# Fitting a minibinder to a helix and a strand of TusB

How can one small protein satisfy two kinds of surface at once? The site on TusB, a sulfurtransferase complex subunit from Alteromonas, combined a helix bearing both greasy and polar side chains with a strand offering backbone hydrogen bonds. An 82-residue minibinder had to cover the greasy parts while leaving the polar groups with partners. Nothing here was measured: every structure and every outcome was computed.

Target sequence: MLINITQAKLDTRQKTLITAALLHNATTSIVFSGDGAYAHVVEQAFLAECVSKSNAESVLHVHVIKEDATARGVTLSQAVNPLDYQGFAALTSTFNQMVTF

Starting binder: SIEALVKNEDEAFAFLFINIFDFLKDVEFSNLEIRVHDRDSDGKTIYDAEVRLRVGDDTTTYYFVLVVDEDGIATFEFLRRD

A model of the two together, with the target as the first chain:
């Protein structure tokens, strides 16, 4: 499942949904786009929890759109793999299920 | 029906979402929106879940319910698809 986060913060229900998706799917990719570039920093503790819950049966990949981070002055963390907009489009084509917040 | 013991609202939502994703595991969608409305009835808490899926230009809505009784036993059920 691909999860596109466009909000600067996540509420408790959104975090529960992301956690359920991670535990249910063999592969989960989280992409922070738009104002979501703030969220990869603001929600860093939650992302660390998701990483700790991931394993070989529940793989997690975390991305941020580098143009969106640059436009907002957000420094990329070492835990995320940056994408450009073309890379984002390519990634979305590999998933049959997508969710946007 | 699928059942579990839940201690609080957070565990009830976790159980609800996992079962929604399991029900939808073979369904393709380009967007998903979940709306949950909770209500109390006869000492039970009822979570009505409306799951709206987009596939291209089409939208399909799935309706689920989670009933948590006074002992904390949660029961998950699919109701219908529009």
């Amino acid at each position: 499942m691909l999860i596109n986060i466009t909000q600067a913060k996540l509420d408790t229900r959104q975090k529960t949904l992301i956690t359920a998706a991670l535990l249910h799917n063999a592969t989960t990719s989280i992409v922070f786009s738009g104002d979501g570039a703030y969220a990869h920093v603001v929600e860093q503790a939650f992302l660390a929890e998701c990483v700790s819950k991931s394993n070989a049966e529940s793989v997690l990949h975390v991305h941020v759109i580098k143009e969106d981070a640059t436009a907002r002055g957000v420094t990329l963390s070492q835990a995320v793999n940056p994408l450009d907009y073309q890379g984002f489009a390519a990634l979305t084509s590999t998933f049959n299920q997508m969710v946007t917040f | 029906s699928i059942e579990a013991l839940v201690k609080n609202e957070d565990e009830a939502f976790a159980f609800l979402f996992i079962n929604i994703f399991d029900f939808l595991k073979d369904v393709e969608f380009s967007n998903l929106e979940i709306r949950v409305h909770d209500r109390d009835s006869d000492g039970k808490t009822i979570y009505d879940a409306e799951v709206r899926l987009r596939v291209g230009d089409d939208t399909t809505t799935y309706y689920f319910v989670l009933v948590v009784d006074e002992d904390g036993i949660a029961t998950f059920e699919f109701l219908r698809r529009d």

The binder's first helix lay against the target helix, and a loop led into a binder strand that ran beside the target's final strand. A script chose the swaps, all in the binder, and each mutant was compared with the working design, the best one up to that point.

## 1. E9H, D10L and F17V

All three swaps fell in the binder helix. Glu9 had no lasting contact, Asp10 grazed target Thr12 and Thr16, and Phe17 rested on target Thr16 and Leu17. Predicted binding was greatly reduced. The mutant could not be placed reliably, leaving no contacts to interpret. Shrinking the ring to valine may have left a gap, but the other swaps could also have contributed.

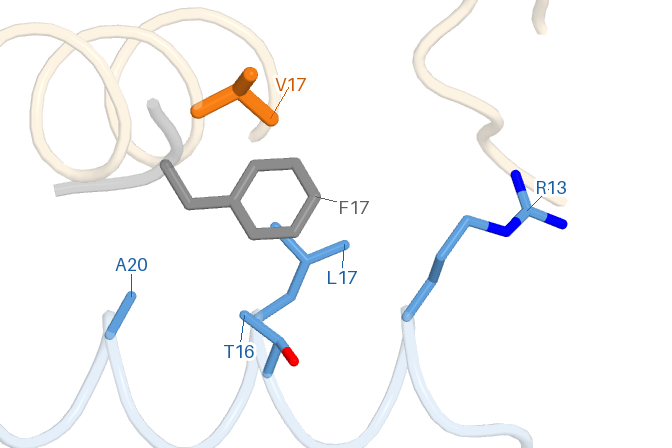
The F17V swap beside target Arg13, Thr16, Leu17 and Ala20, with the old side chain gray, the new one orange and target residues blue. These views use one predicted model apiece and draw its polar contacts as dashes; only those that persist from model to model count as bonds in the text.

## 2. F17M and I18N

Here Phe17 changed along with its neighbor Ile18, which lay against target Ala20. Predicted affinity decreased. Met17 only brushed target Thr16 and Ala20, while Asn18 hydrogen-bonded to target His24, and binder Asn31 lost its bond to target Thr100. The new polar contacts apparently did not repay these losses.

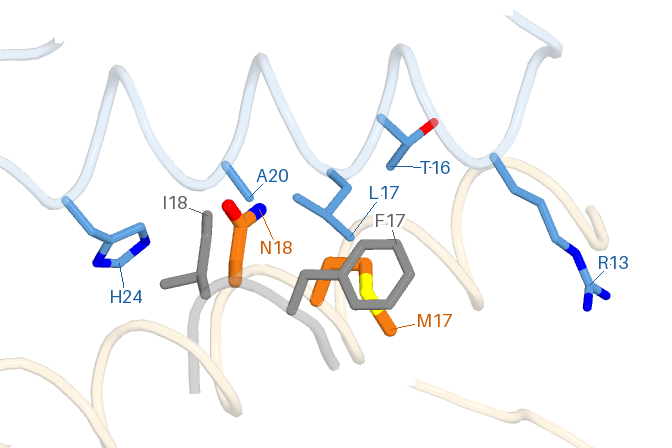
F17M and I18N near target Thr16, Leu17, Ala20 and His24.

## 3. F13L and F17L

Two rings of the binder helix became leucines: Phe13, which leaned on target Arg13, and Phe17, over target Thr16 and Leu17. This mutant was expected to be a much weaker binder, and no dependable complex emerged. Leucine is still greasy, so the broad, flat shape of one or both rings may have mattered.

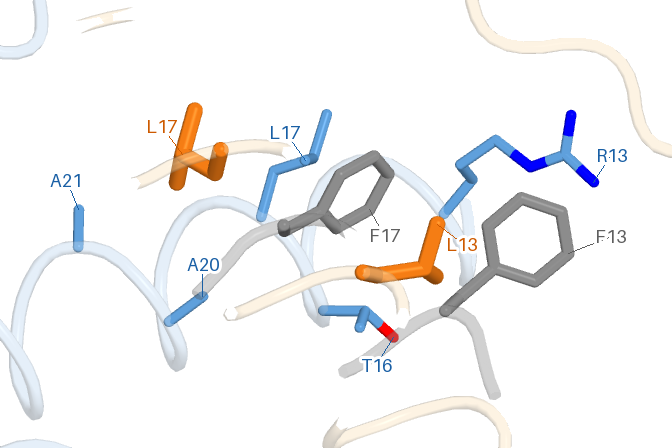
F13L and F17L near target Arg13, Thr16 and Leu17.

## 4. F21L

Farther along the helix, Phe21 touched target Met1, Leu17, Ala20, Ala21 and His24. With this single swap, predicted binding improved, and the mutant became the working design. Leu21 kept those contacts except Met1, which binder Phe29 picked up. The smaller side chain probably let the two proteins settle together more comfortably.

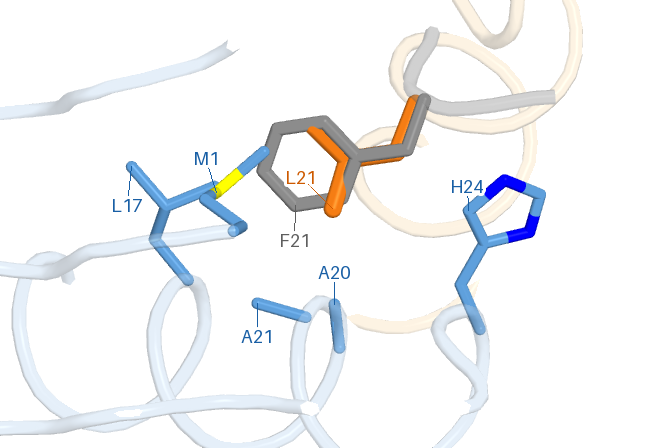
F21L among target Met1, Leu17, Ala20, Ala21 and His24.

## 5. D10T and F17M

Binder Asp10 now just skimmed target Thr12, while Phe17 still spanned target Thr16 and Leu17. The pair of swaps was expected to hurt. Thr10 found no regular partner, and Met17 held only target Leu17. A flexible chain may have covered less than the ring, although its effect was not isolated.

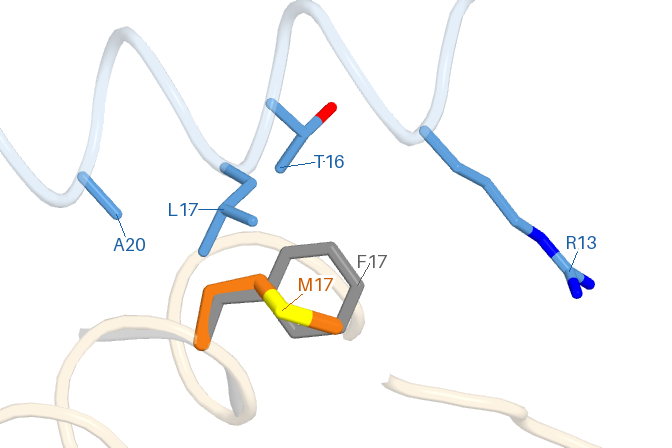
F17M beside target Thr16 and Leu17.

## 6. V27I, E28R and L32M

In the binder loop, Val27 made a backbone hydrogen bond to target Gln97, and Glu28 lay against target Asn96. In the strand, Leu32 scarcely reached target Leu17, Met98 and Val99. Predicted affinity increased, and all three swaps were carried forward.

Ile27 kept the backbone bond, Arg28 added a hydrogen bond to target Asn96, and Met32 nestled against target Leu17 and Val99. Methionine's longer reach plausibly filled space between the target's helix and strand, but the credit belonged to the group.

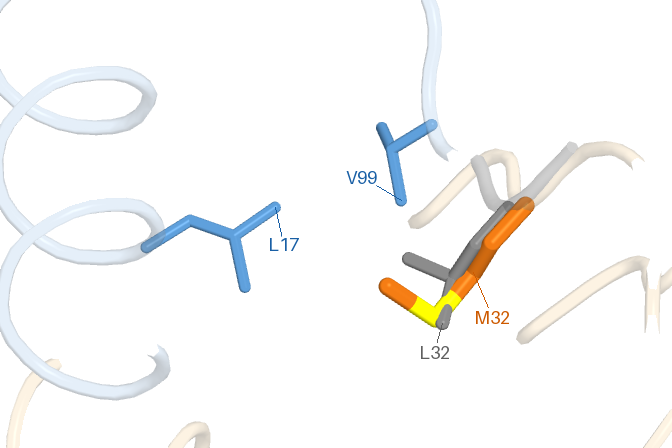
L32M near target Leu17 and Val99.

## 7. L21Q and F29Y

Binder Leu21 covered target Leu17, Ala20, Ala21 and His24. Phe29 touched target Met1, Gln97 and Met98 and paired its backbone with Asn96 and Met98. Predicted binding fell sharply. Gln21 left the greasy patch for target Met1 and Asn25, while Tyr29 gained a hydrogen bond to target Gln97 but lost the backbone pairing with Met98. The added polarity likely cost both apolar cover and strand pairing.

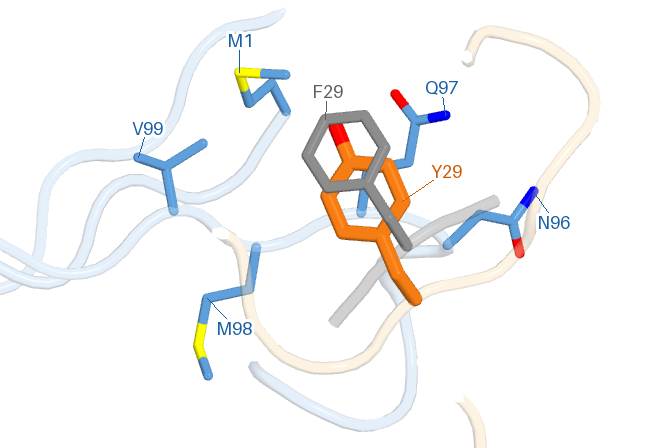
F29Y near target Met1, Asn96, Gln97 and Met98.

## 8. I18L, L21D and I34T

Binder Ile18 contacted target Ala20, Leu23 and His24, Leu21 occupied the adjoining patch, and Ile34, in the strand, touched target Leu17. A far weaker binder was predicted, with no trustworthy arrangement on the target. Burying aspartate's charge against alanine and leucine would be costly, making it a plausible but unproven cause.

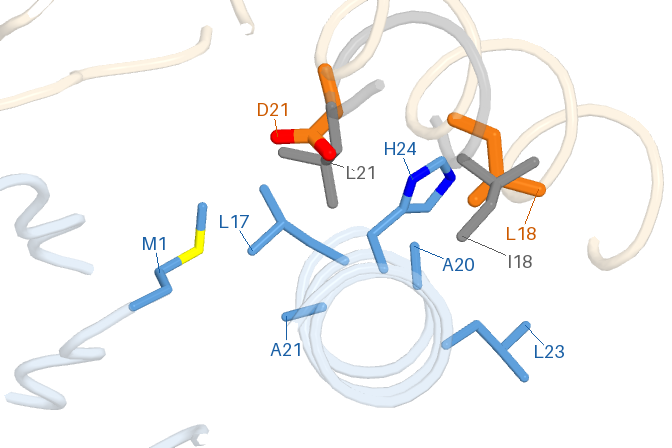
L21D and I18L near target Leu17, Ala20, Ala21, Leu23 and His24.

## 9. L21F

This swap restored the original ring in place of Leu21, which sat over target Leu17, Ala20, Ala21 and His24. Predicted binding was reduced. Phe21 regained target Met1, but binder Asn31 lost its backbone pairing with target Met98, and binder Met32 lost target Leu17. Leucine had now been favored in two backgrounds, perhaps because the ring crowded the neighboring strand.

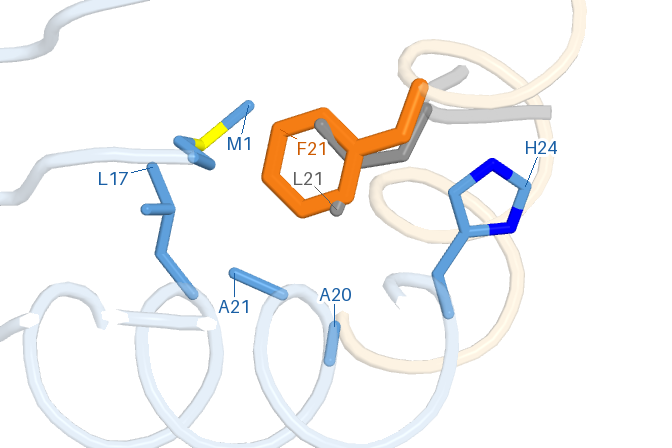
L21F among target Met1, Leu17, Ala20, Ala21 and His24.

## 10. R28N and V36I

Binder Arg28 hydrogen-bonded to target Asn96, and Val36, farther down the strand, only grazed target Arg13. Together these swaps were expected to help, and the mutant became the working design.

Asn28 still touched target Asn96, without that bond. Ile36 lay against target Arg13 and Leu17 and made a backbone hydrogen bond to Arg13. In the binder helix, Asp10 gained a hydrogen bond to target Thr16, while Leu21 traded target Leu17 and Ala20 for Met1. Isoleucine's extra carbon may have secured this end of the interface, though neither swap was tested alone.

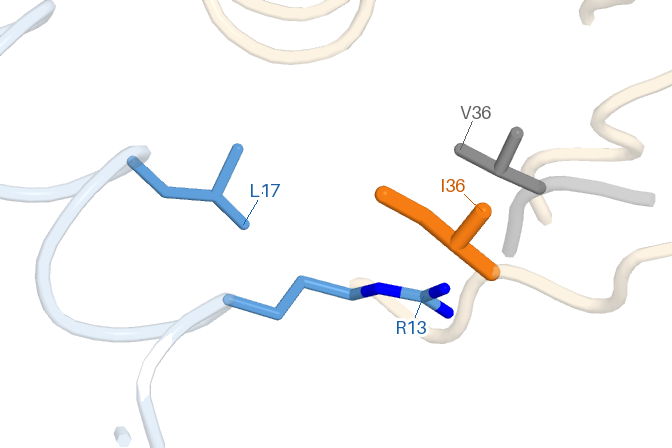
V36I beside target Arg13 and Leu17.

## 11. A14R

Ala14, in the binder helix, made only faint contact with target Thr16 and Ala20. Predicted affinity dropped steeply. Arg14 reached target Leu23, while binder Asp10 lost target Thr16 and binder Ile18 lost target His24. The long, charged side chain probably shifted the helix where alanine had allowed a close approach.

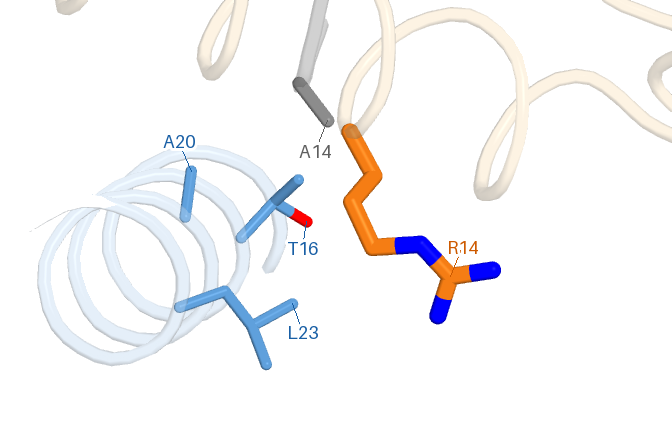
A14R near target Thr16, Ala20 and Leu23.

## 12. N31F

Asn31, in the binder strand, hydrogen-bonded to target Thr100. Replacing it was expected to hurt badly. Phe31 paired its backbone with target Met98, but the Thr100 bond vanished, as did the bond from binder Asp10 to target Thr16. This position seemed to suit a polar side chain, whose hydrogen bonding a phenyl ring could not supply.

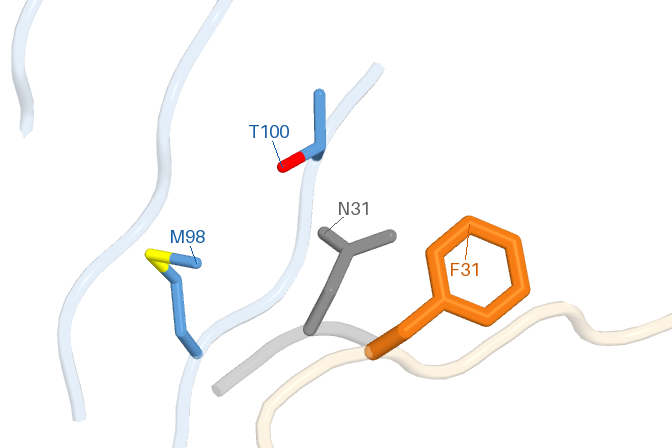
N31F beside target Met98 and Thr100.

## 13. L24W, F29T and E33H

Binder Leu24, at the helix's end, made a backbone hydrogen bond to target Gln97. Phe29 paired with target Asn96 and Met98 and covered Gln97 and Met98, while Glu33 brushed target Thr100. Predicted binding was much reduced. Trp24 lost its bond, and Thr29 retained only the Asn96 pairing. His33 did settle against target Thr100, but that evidently could not offset a loosened junction between binder helix and strand.

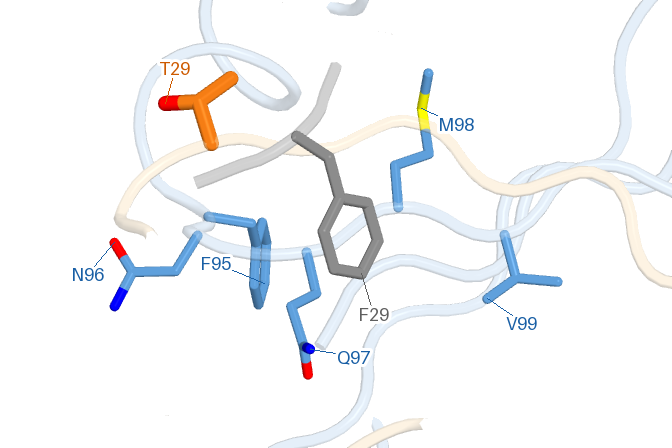
F29T along target Asn96, Gln97 and Met98.

## 14. D10E and I34M

Binder Asp10 hydrogen-bonded to target Thr16, and Ile34 lightly touched target Leu17 and Phe101. Conservative as the swaps looked, predicted affinity decreased greatly. Glu10 merely skimmed target Thr16. Met34 rested on target Leu17, but binder Ile36 lost its packing against target Arg13. Either longer side chain could have upset a close fit.

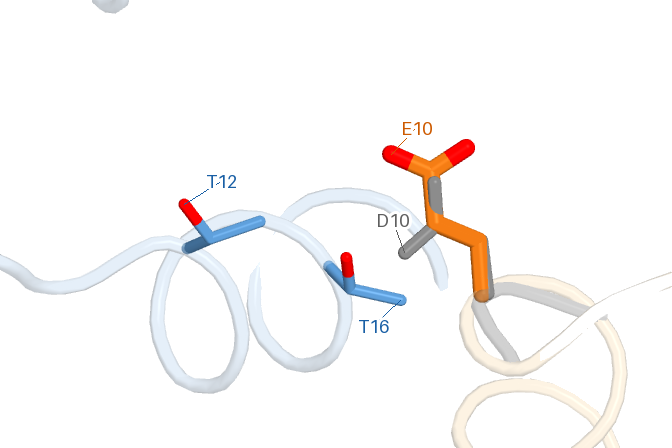
D10E near target Thr12 and Thr16.

## 15. I18N, K25S and M32V

Binder Ile18 lay on target Ala20 and His24, and Lys25, in the loop, made a backbone hydrogen bond to target Gln97. Met32 touched target Val99 and paired its backbone with Met98 and Thr100. The mutant was expected to bind far more weakly. Asn18 and Ser25 kept only glancing contacts, and Val32 held target Val99 but lost the pairing. Both binder helix and strand appeared to have loosened, so no one swap could be blamed.

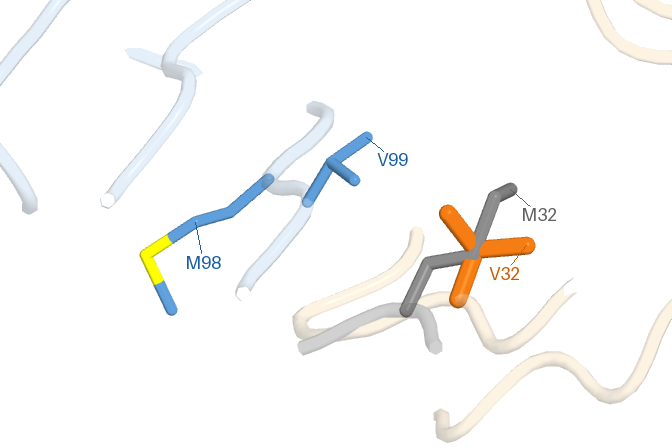
M32V beside target Met98 and Val99.

## 16. K25L, M32A and D38H

Lys25 and Met32, both bonded to the target strand, changed along with binder Asp38, which formed a salt bridge with target Arg13. Predicted binding suffered a large reduction. Leu25 lost its hydrogen bond, Ala32 kept only the pairing with target Met98, and His38 had no stable partner. Alanine was probably too short to reach target Val99, and histidine lacked the negative charge that suited Arg13.

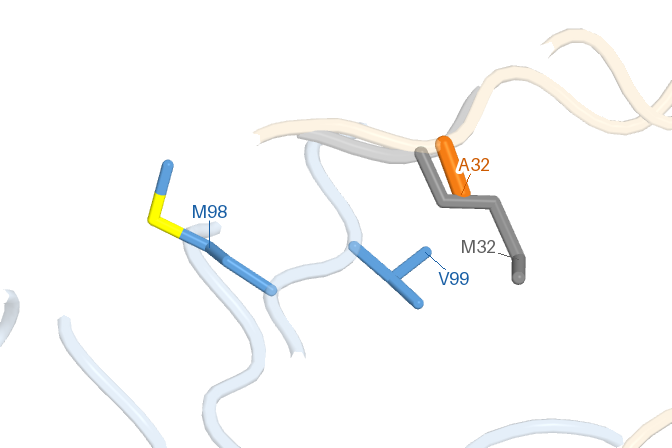
M32A beside target Met98 and Val99.

## 17. L21N and F29M

Binder Leu21 touched target Met1, Ala21 and His24, while Phe29 lay along target Asn96, Gln97 and Met98. The prediction was a much weaker binder. Asn21 gave up target Ala21 and His24 and hydrogen-bonded to Gln97. Met29 turned toward target Ser93 and lost Met98. As with L21Q and F29Y, a new polar bond seemed a poor trade for apolar cover and strand pairing.

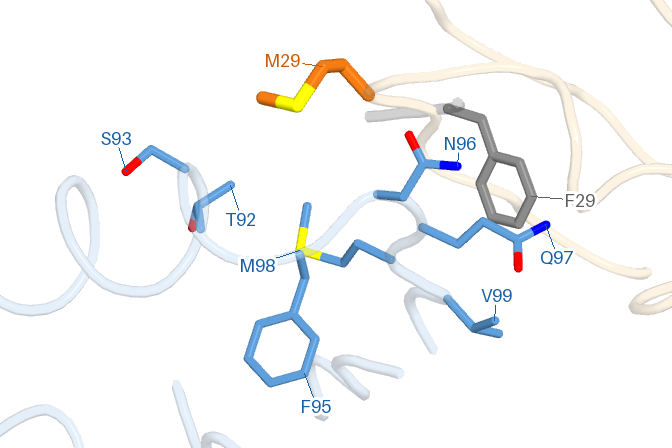
F29M near target Ser93, Asn96, Gln97 and Met98.

## What the predictions favored

The best design overall was mutant 10, which differed from the start by F21L, V27I, E28N, L32M and V36I. Its predicted binding was greatly improved, and its interface was modelled with confidence.

Final binder: SIEALVKNEDEAFAFLFINILDFLKDINFSNMEIRIHDRDSDGKTIYDAEVRLRVGDDTTTYYFVLVVDEDGIATFEFLRRD

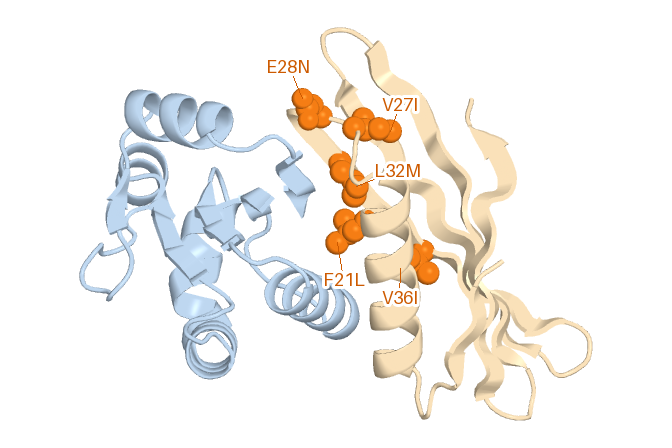
The whole final complex, with the target pale blue, the binder pale orange and side chains that differ from the start as orange spheres.

Against the target helix, the predictions favored a greasy binder face: Phe13 on target Arg13, Phe17 on Leu17 and Ala21, Ile18 on Ala20 and His24, and Leu21 on Met1, Ala21 and His24. Single swaps supported leucine over phenylalanine at position 21 and alanine over arginine at 14. Acidic binder residues lined the rim, with Glu9 and Asp38 at target Arg13, Asp10 at Thr16 and Asp22 at His24.

Along the target strand, they favored backbone hydrogen bonds from binder positions 24, 25 and 27 to Gln97, and pairing through Phe29 and Met32. Met32 also covered target Val99, polar Asn31 bonded to target Thr100, and Ile36 reached back to the target helix at Arg13 and Leu17.

The predictions argued against a bulky charge at binder position 14 and a ring at 31. Less directly, since these swaps came in groups, they discouraged replacing the phenylalanines at 13, 17 and 29, shortening Met32, lengthening Asp10, or putting polar side chains at 18 and 21.